The target is restriction endonuclease subunit S from Pseudomonadota, possibly a single domain of it.

Target sequence: MNKADESISGSLACVRYGEIYTQHNDYIKAFHSWISRDVAATATRLKQGDILFAGSGETKEEIGKCIAFVDDVEAYAGGDIVILRSKDADPLFLGYYLNTVSINRQKASRGQGDAVVHISAASLADIQCAFPPVAEQTAIAAILSDLDAEIATLEDKLAKARCLKQGMMQELLTGRIRLV

Starting binder sequence: MNFKKEVLGDKLYKSAKRLFKIKKKLERENSDSDSDSDWESDLEDEKEFEEFLKEKQKTFDKYIKFIKLN

The two are predicted to dock like this:
Amino acid sequence: MNKADESISGSLACVRYGEIYTQHNDYIKAFHSWISRDVAATATRLKQGDILFAGSGETKEEIGKCIAFVDDVEAYAGGDIVILRSKDADPLFLGYYLNTVSINRQKASRGQGDAVVHISAASLADIQCAFPPVAEQTAIAAILSDLDAEIATLEDKLAKARCLKQGMMQELLTGRIRLV
Amino acid sequence: MNFKKEVLGDKLYKSAKRLFKIKKKLERENSDSDSDSDWESDLEDEKEFEEFLKEKQKTFDKYIKFIKLN
Repeated sequence: MNKADESISGSLACVRYGEIYTQHNDYIKAFHSWISRDVAATATRLKQGDILFAGSGETKEEIGKCIAFVDDVEAYAGGDIVILRSKDADPLFLGYYLNTVSINRQKASRGQGDAVVHISAASLADIQCAFPPVAEQTAIAAILSDLDAEIATLEDKLAKARCLKQGMMQELLTGRIRLV
Repeated sequence: MNFKKEVLGDKLYKSAKRLFKIKKKLERENSDSDSDSDWESDLEDEKEFEEFLKEKQKTFDKYIKFIKLN
């Protein structure tokens, strides 16, 4: 799958590795790329619970940033994405945990290249992790994701309130809305 | 390695702080007053944030303790 195969007007959700750096944190909340059914036929289909690691990047400090795909929707992965499919861990927890400072340090030490940095599935598999019991993983993830969801809601409300105030001021200044 | 507070506590703190700041910005945006913000309100915000953070931290710790006992 290449850049020409992805379009904003496509009907099937897709994640590009660059979007992991620019559009997402910890887990996928919304999609930003869409592809056609024909392109999807040759793309990797995501499964609920997949962890997507960016396998390419500009720096060793950022290489291997990852996100959890937690929704039950049809979606696909673009090129240069390493997928972790685990049945032994809570995927939302992994999205938060595998982006912590200690894990990122291990990813950075395994990045290769200068102008474009790469990290392989084999190198990611060598990362040392320690997991609490799954019930604890789920509880931690729920607290963090509830906060993130509330943040997103209030950010939207704040943006709308500011637009409304600016729009009303513009209408008063131009005489489009008249006060008696 | 202790996962609870030392590994993920930073994300909890950052998220709670961001949420609190957005709530305060929204309150100022919805105010019918045109008064300027002042530095004294920032000190009161810090106290309110610490109380807000204690609530979130208590819930987090309570849930983790329950899981470990079961």

All structures and binding effects described here are computed predictions, and however plausible, none was measured.

## Variant 1: positions 18, 29 and 60

The binder received tryptophan in place of Arg18 and arginine in place of Glu29 in its first helix, and aspartate in place of Phe60 in its second. Arg18 and Glu29 had formed salt bridges with the target's Glu155 and Arg162, respectively, while Phe60 lay against target Ile140 and Ile143.

The modelled interface deteriorated, and the starting sequence remained the parent. The variant could not be placed reliably. Arg29 would face a like charge and Asp60 a hydrophobic patch, so either may have hurt.

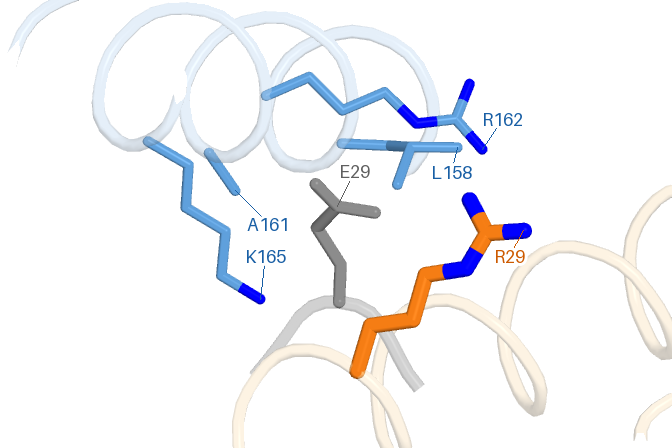
Arginine in place of Glu29, overlaid on the earlier pose near Leu158, Ala161, Arg162 and Lys165, with the old side chain gray, the new one orange and target residues blue. Only one of the repeated predictions is pictured each time, with dashes for its possible hydrogen bonds; a bond that most other predictions lack is treated as absent in the text.

## Variant 2: positions 10 and 15

Glutamate went in place of Asp10, which had no lasting contact, and threonine in place of Ser15, which touched the target's Leu147.

The pair was predicted to be beneficial and entered the parent sequence. Glu10 reached target Thr100 and Val101, hydrogen bonding to the Val101 backbone, and Thr15 stayed against Leu147. The binder's Arg18 also gained a salt bridge with target Asp148. Glutamate's extra reach and threonine's added methyl group could each have helped.

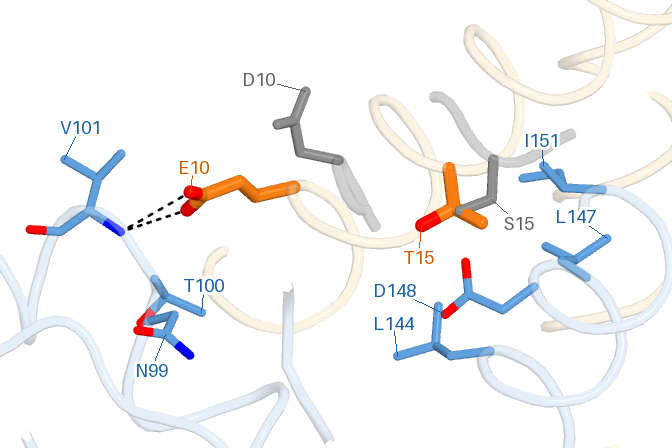
Glutamate in place of Asp10 and threonine in place of Ser15, with target Thr100, Val101 and Leu147.

## Variant 3: positions 7, 8 and 63

This variant carried glycine in place of Val7, aspartate in place of Leu8 and valine in place of Tyr63. On the target, Val7 had touched Tyr97, Leu8 had met Phe93 and Ile140, and Tyr63 had covered Ala139 and Ile143.

A large predicted loss followed, with no dependable binding pose, and the parent sequence was kept. All three substitutions removed nonpolar surface. Glycine also tends to loosen helices, and aspartate is costly to bury.

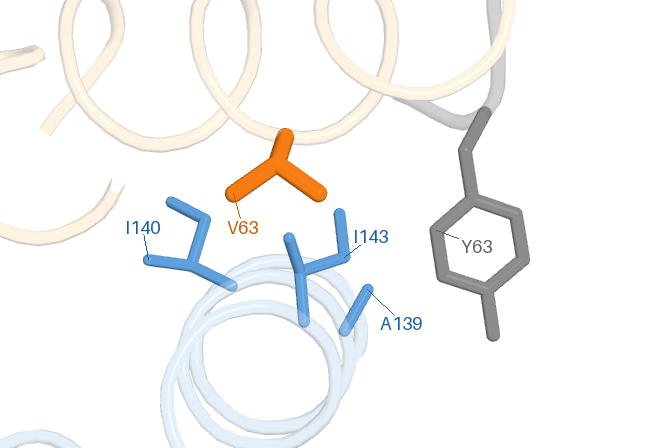
Valine in place of Tyr63, overlaid on the earlier pose beside target Ala139, Ile140 and Ile143.

## Variant 4: positions 5, 8 and 33

Tyrosine was put in place of Lys5, methionine in place of Leu8 and aspartate in place of the loop residue Ser33. Only Leu8 had steadily touched the target, at Phe93 and Ile140.

By the model, this variant was more likely to bind, and it became the parent sequence. Met8 kept leucine's partners and added target Tyr96 and Tyr97, while Tyr5 hydrogen bonded to target Glu136. Asp33 made no steady contact. Flexible methionine may fit this aromatic patch better, though its effect was not isolated.

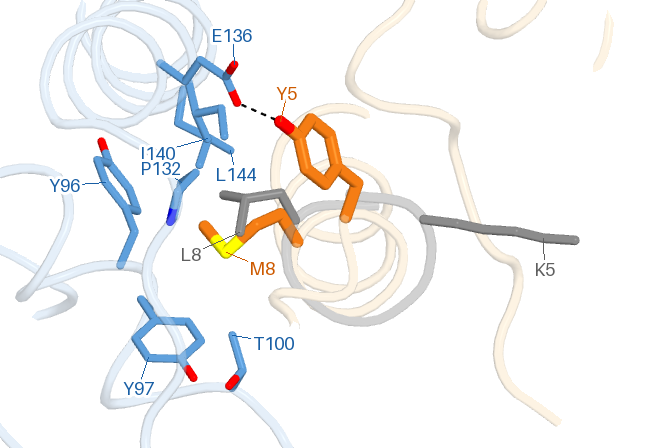
Methionine in place of Leu8 and tyrosine in place of Lys5, with target Tyr96, Tyr97, Glu136 and Ile140.

## Variant 5: positions 7, 22 and 23

Isoleucine stood in place of Val7, and glutamine in place of both Ile22 and Lys23. Val7 had contacted the target's Tyr97, Ile22 had rested on its Leu154, Glu155 and Leu158, and Lys23 had paired with its Glu150.

The combination was computed to be strongly unfavorable and was dropped. No credible complex emerged. The glutamines probably sacrificed both hydrophobic packing and a charge pair along the target helix.

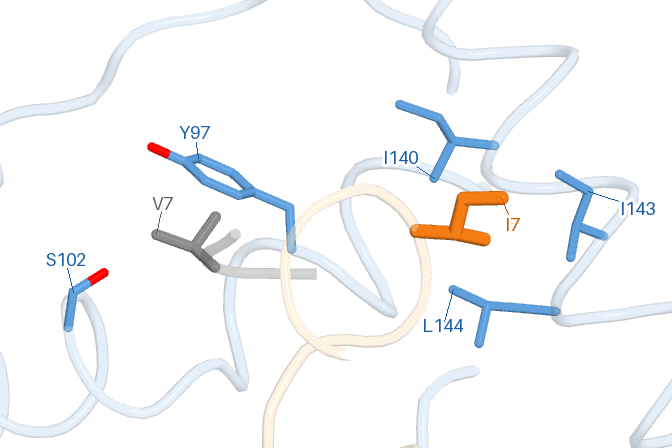
Isoleucine in place of Val7, overlaid on the earlier pose near target Tyr97 and Ser102.

## Variant 6: positions 3, 11 and 29

The substitutions were threonine in place of Phe3, asparagine in place of Lys11 and alanine in place of Glu29. Phe3, in the opening loop, had nestled among target Phe93, Tyr97, Ala130, Phe131, Pro132 and Ile140. Lys11 had formed a salt bridge with target Asp26, and Glu29 with target Arg162 and Lys165.

The result was a predicted loss, so the parent sequence stood. The binder shifted, and those salt bridges disappeared. Thr3 hydrogen bonded to the target's Ala130 backbone but missed Phe93, Phe131 and Ile140, and binder Met8 left its aromatic partners. The new polar contacts apparently could not compensate.

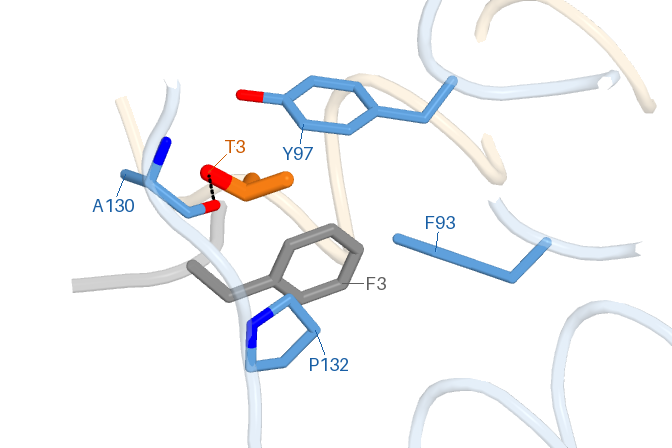
Threonine in place of Phe3, with the old binder overlaid on the new pose near target Phe93, Tyr97, Ala130 and Pro132.

## Variant 7: positions 12, 29 and 64

Arginine was tried in place of Leu12, lysine in place of Glu29 and valine in place of Ile64. Leu12 had touched the target's Leu144, Ile64 its Ile140, and Glu29 its basic Arg162 and Lys165.

This variant was far less likely to bind, by the model, and was set aside. Its position on the target was uncertain. Plausibly, Arg12 brought charge into a nonpolar contact and Lys29 turned attraction into repulsion.

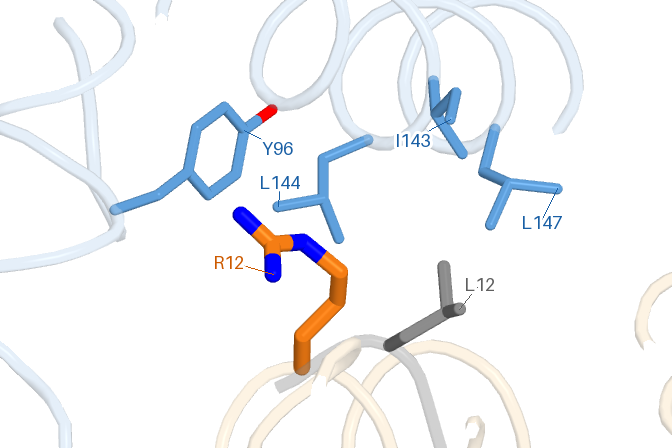
Arginine in place of Leu12, overlaid on the earlier pose near target Tyr96, Leu144 and Leu147.

## Variant 8: positions 11, 15 and 29

Here phenylalanine appeared in place of Lys11, valine in place of Thr15 and arginine in place of Glu29. Lys11 had contacted target Asp26, Tyr96 and Leu144, Thr15 had met target Leu147, and Glu29 had paired with target Arg162 and Lys165.

The modelled interface deteriorated sharply, leaving the parent sequence unchanged. No pose could be trusted. Phe11 could not form a salt bridge, and a positive charge at 29 was again suspect, although it was never tested alone.

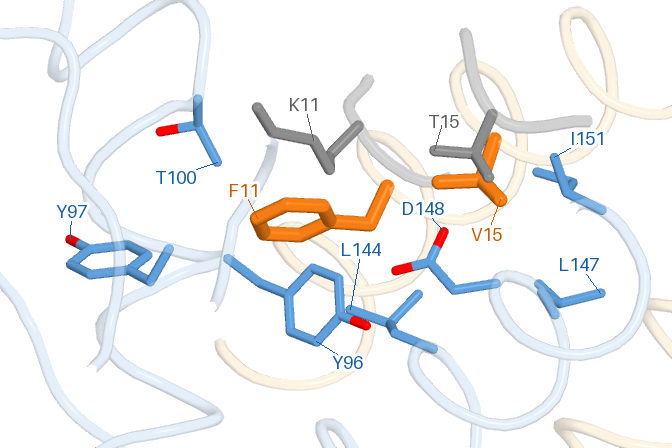
Phenylalanine in place of Lys11 and valine in place of Thr15, with target Tyr96, Leu144 and Leu147.

## Variant 9: positions 7, 10 and 19

Leucine went in place of Val7, aspartate in place of Glu10 and valine in place of Leu19. On the target, Val7 had touched Tyr97, Glu10 the Val101 backbone, and Leu19 both Glu150 and Ile151.

These conservative substitutions were predicted to be highly deleterious and were discarded. Leu7 lost Tyr97 and only grazed target Thr100, while Asp10 lost the hydrogen bond. Val19 kept its partners and added target Leu147. The lost contacts suggest that shape at 7 and length at 10 mattered.

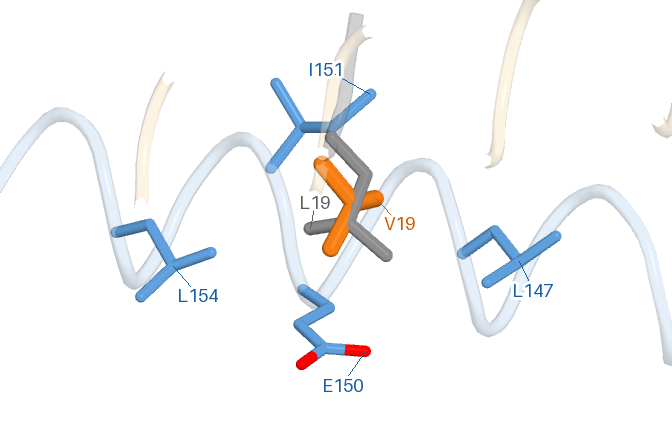
Valine in place of Leu19, with target Leu147, Glu150, Ile151 and Leu154.

## Variant 10: positions 7, 25 and 60

The binder took histidine in place of Val7, leucine in place of Lys25 and methionine in place of Phe60. The old residues had touched target Tyr97, Leu158 and Ile143, respectively.

The set was computed to be unfavorable and was not retained. Leu25 still met Leu158 and Met60 added target Ile140, but His7 lost Tyr97. Binder Arg18 switched from target Asp148 to Glu155. As with leucine, a larger residue at 7 seemed to fit poorly.

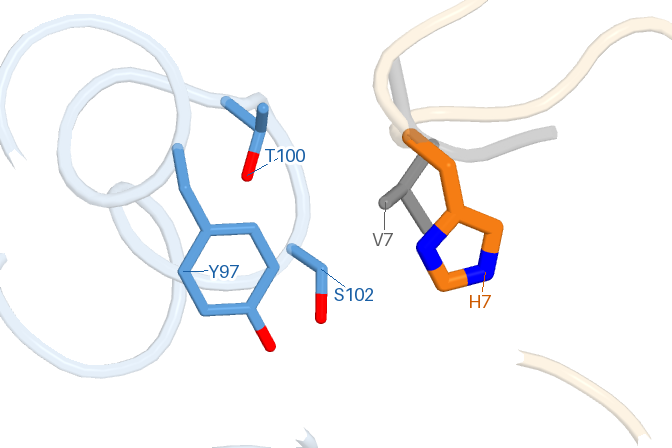
Histidine in place of Val7, with target Tyr97, Thr100 and Ser102.

## Variant 11: positions 3, 26 and 56

Asparagine was introduced in place of Phe3, phenylalanine in place of Leu26 and arginine in place of Lys56. Phe3 had occupied the target's aromatic patch, Leu26 had touched its Lys157 and Leu158, and Lys56 its Leu147 and Glu150.

The predicted loss was large, and the parent sequence stayed. Phe26 and Arg56 preserved their contacts, but Asn3 held none steadily. Vacating the aromatic patch was the likeliest cause, though binder Lys25 also came near the like-charged target Arg162.

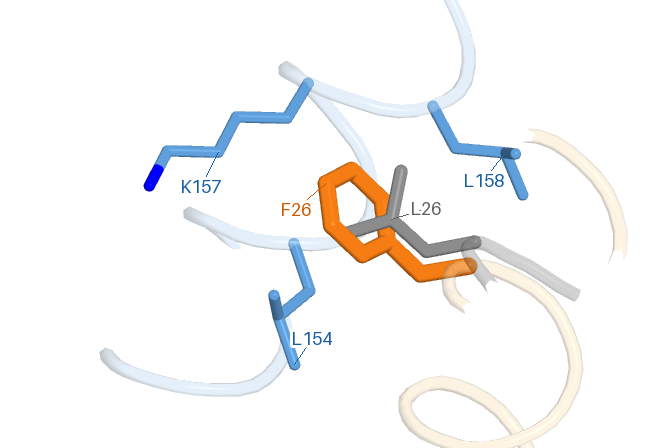
Phenylalanine in place of Leu26, with target Leu154, Lys157 and Leu158.

## Variant 12: positions 10, 18 and 19

This variant had methionine in place of Glu10, tyrosine in place of Arg18 and asparagine in place of Leu19. Glu10 had hydrogen bonded to target Val101, Arg18 had paired with target Asp148, and Leu19 had leaned on target Glu150 and Ile151.

The model judged it much less likely to bind and offered no firm placement, so it was dropped. The substitutions presumably removed useful polar interactions while setting an amide against hydrophobic Ile151.

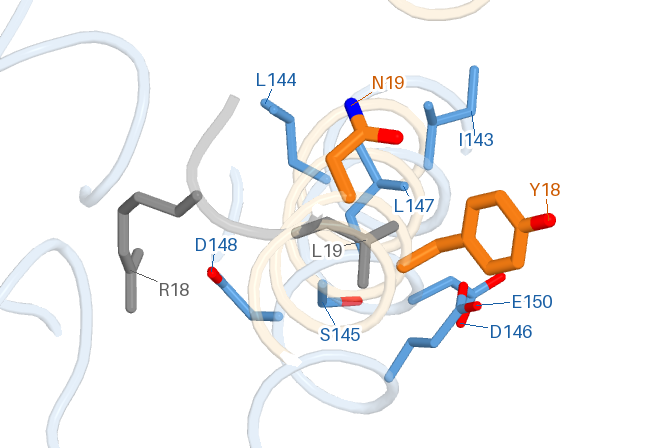
Asparagine in place of Leu19 and tyrosine in place of Arg18, overlaid on the earlier pose near target Leu147, Asp148 and Glu150.

## Variant 13: positions 12, 22 and 63

Asparagine stood in place of Leu12, arginine in place of Ile22 and tryptophan in place of Tyr63. Leu12 had contacted the target's Leu144, and Ile22 its Leu154, Glu155 and Leu158. Tyr63 had only brushed its Glu136.

Together they were predicted to be severely deleterious, and none was kept. The complex was poorly defined. As in variants 5 and 7, polar side chains facing target leucines may have been responsible.

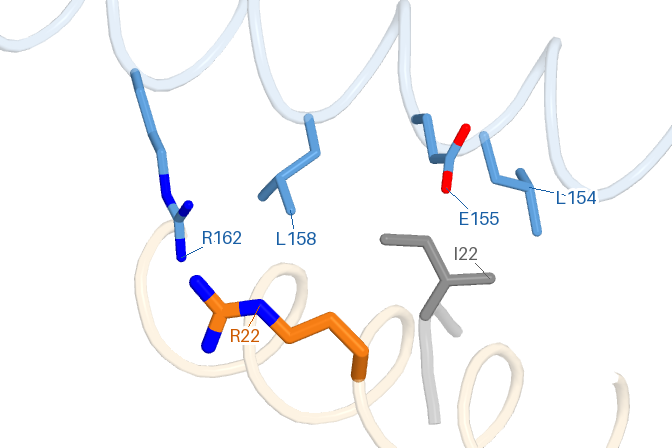
Arginine in place of Ile22, overlaid on the earlier pose near target Leu154, Glu155 and Leu158.

## Variant 14: positions 2 and 25

Tryptophan went in place of Asn2, which had scarcely touched target Ala130, and tyrosine in place of Lys25, which had rested on target Leu158.

The modelled interface deteriorated greatly, and the parent sequence was retained. Trp2 found no steady partner and Tyr25 kept Leu158, while binder Glu29 lost its packing against target Leu158 and Arg162. Tyrosine may have crowded it, but the contacts did not explain so large a drop.

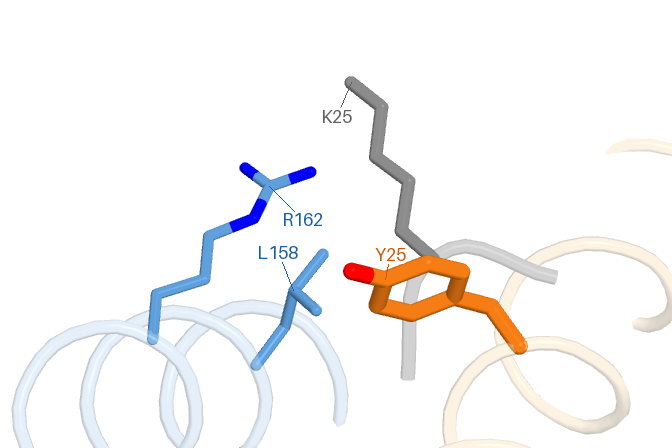
Tyrosine in place of Lys25, with target Leu158 and Arg162.

## Variant 15: positions 3 and 8

Valine was put in place of Phe3 and isoleucine in place of Met8. Both old residues had touched target Phe93, Tyr97 and Ile140, among others.

This pair was computed to be unfavorable and was not carried forward. Val3 made no lasting contact, and Ile8 retained Tyr97 and Ile140 but lost target Phe93 and Tyr96. Hydrophobicity alone seemed insufficient, since these shorter, branched side chains lacked reach.

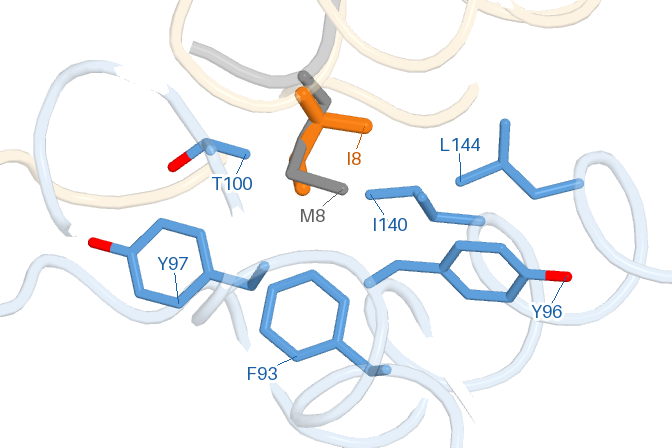
Isoleucine in place of Met8, with target Phe93, Tyr96, Tyr97 and Ile140.

## Variant 16: positions 1, 9 and 29

The binder received serine in place of Met1, leucine in place of Gly9 and phenylalanine in place of Glu29. Met1 had touched target Ala130, and Gly9 had no steady partner. Glu29 had contacted target Leu158 and formed salt bridges with Arg162 and Lys165.

A predicted gain made this the parent sequence. Phe29 gave up the salt bridges but lay across target Leu158, Ala161, Arg162 and Lys165. Ser1 only skimmed Ala130, and Leu9 made no lasting contact. The ring may have exploited the nonpolar stems of the basic residues, and leucine may have steadied the helix, but neither effect was isolated.

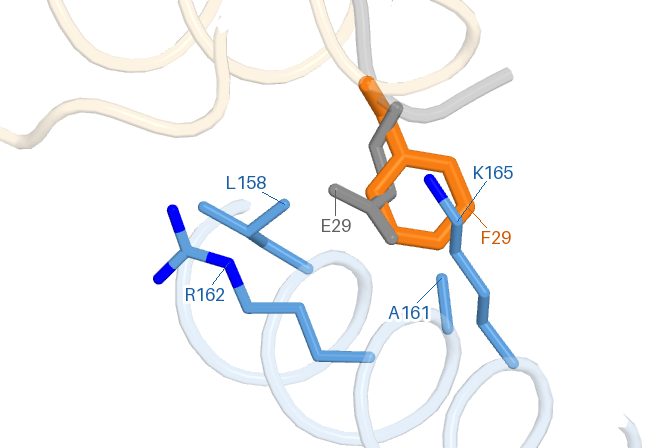
Phenylalanine in place of Glu29, with target Leu158, Ala161, Arg162 and Lys165.

## The design and its target

Variant 16 was the best design overall, combining its own substitutions with those of variants 2 and 4. Its interface was modelled with confidence, and it was predicted to be far more likely to bind than the starting design.

Final binder sequence: SNFKYEVMLEKLYKTAKRLFKIKKKLERFNSDDDSDSDWESDLEDEKEFEEFLKEKQKTFDKYIKFIKLN

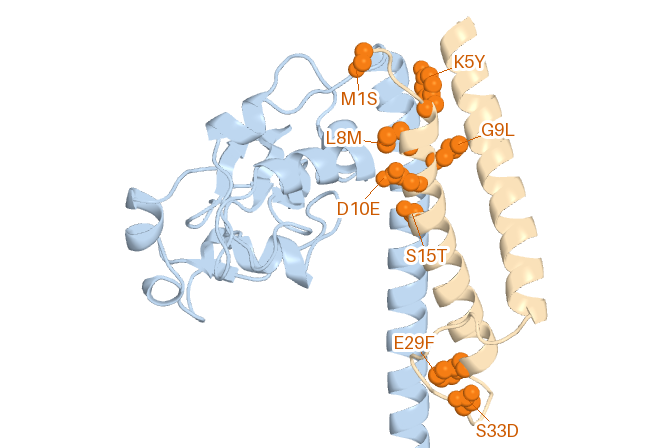
The final complex, with the target pale blue, the binder pale orange and side chains differing from the start as orange spheres.

Because substitutions always came in groups, preferences at single positions remained inferences. The predictions favored an aromatic ring at binder position 3, valine at 7 and flexible methionine at 8, covering the target patch around Phe93, Tyr97 and Ile140. Along the target's long helix, they favored hydrophobic binder residues at 12, 19, 22 and 26, threonine at 15 and phenylalanine at 29. Phe60, Tyr63, Ile64 and Ile67 added packing from the binder's second helix.

The favored polar contacts joined binder Tyr5 to target Glu136, Glu10 to the Val101 backbone, Lys11 to Asp26, Arg18 to Asp148 and Lys23 to Glu150. The predictions argued against shrinking binder position 3, replacing Val7, shortening Glu10, placing polar or charged side chains at 8, 12, 19, 22 or 60, and putting a positive charge at 29, opposite the target's Arg162 and Lys165.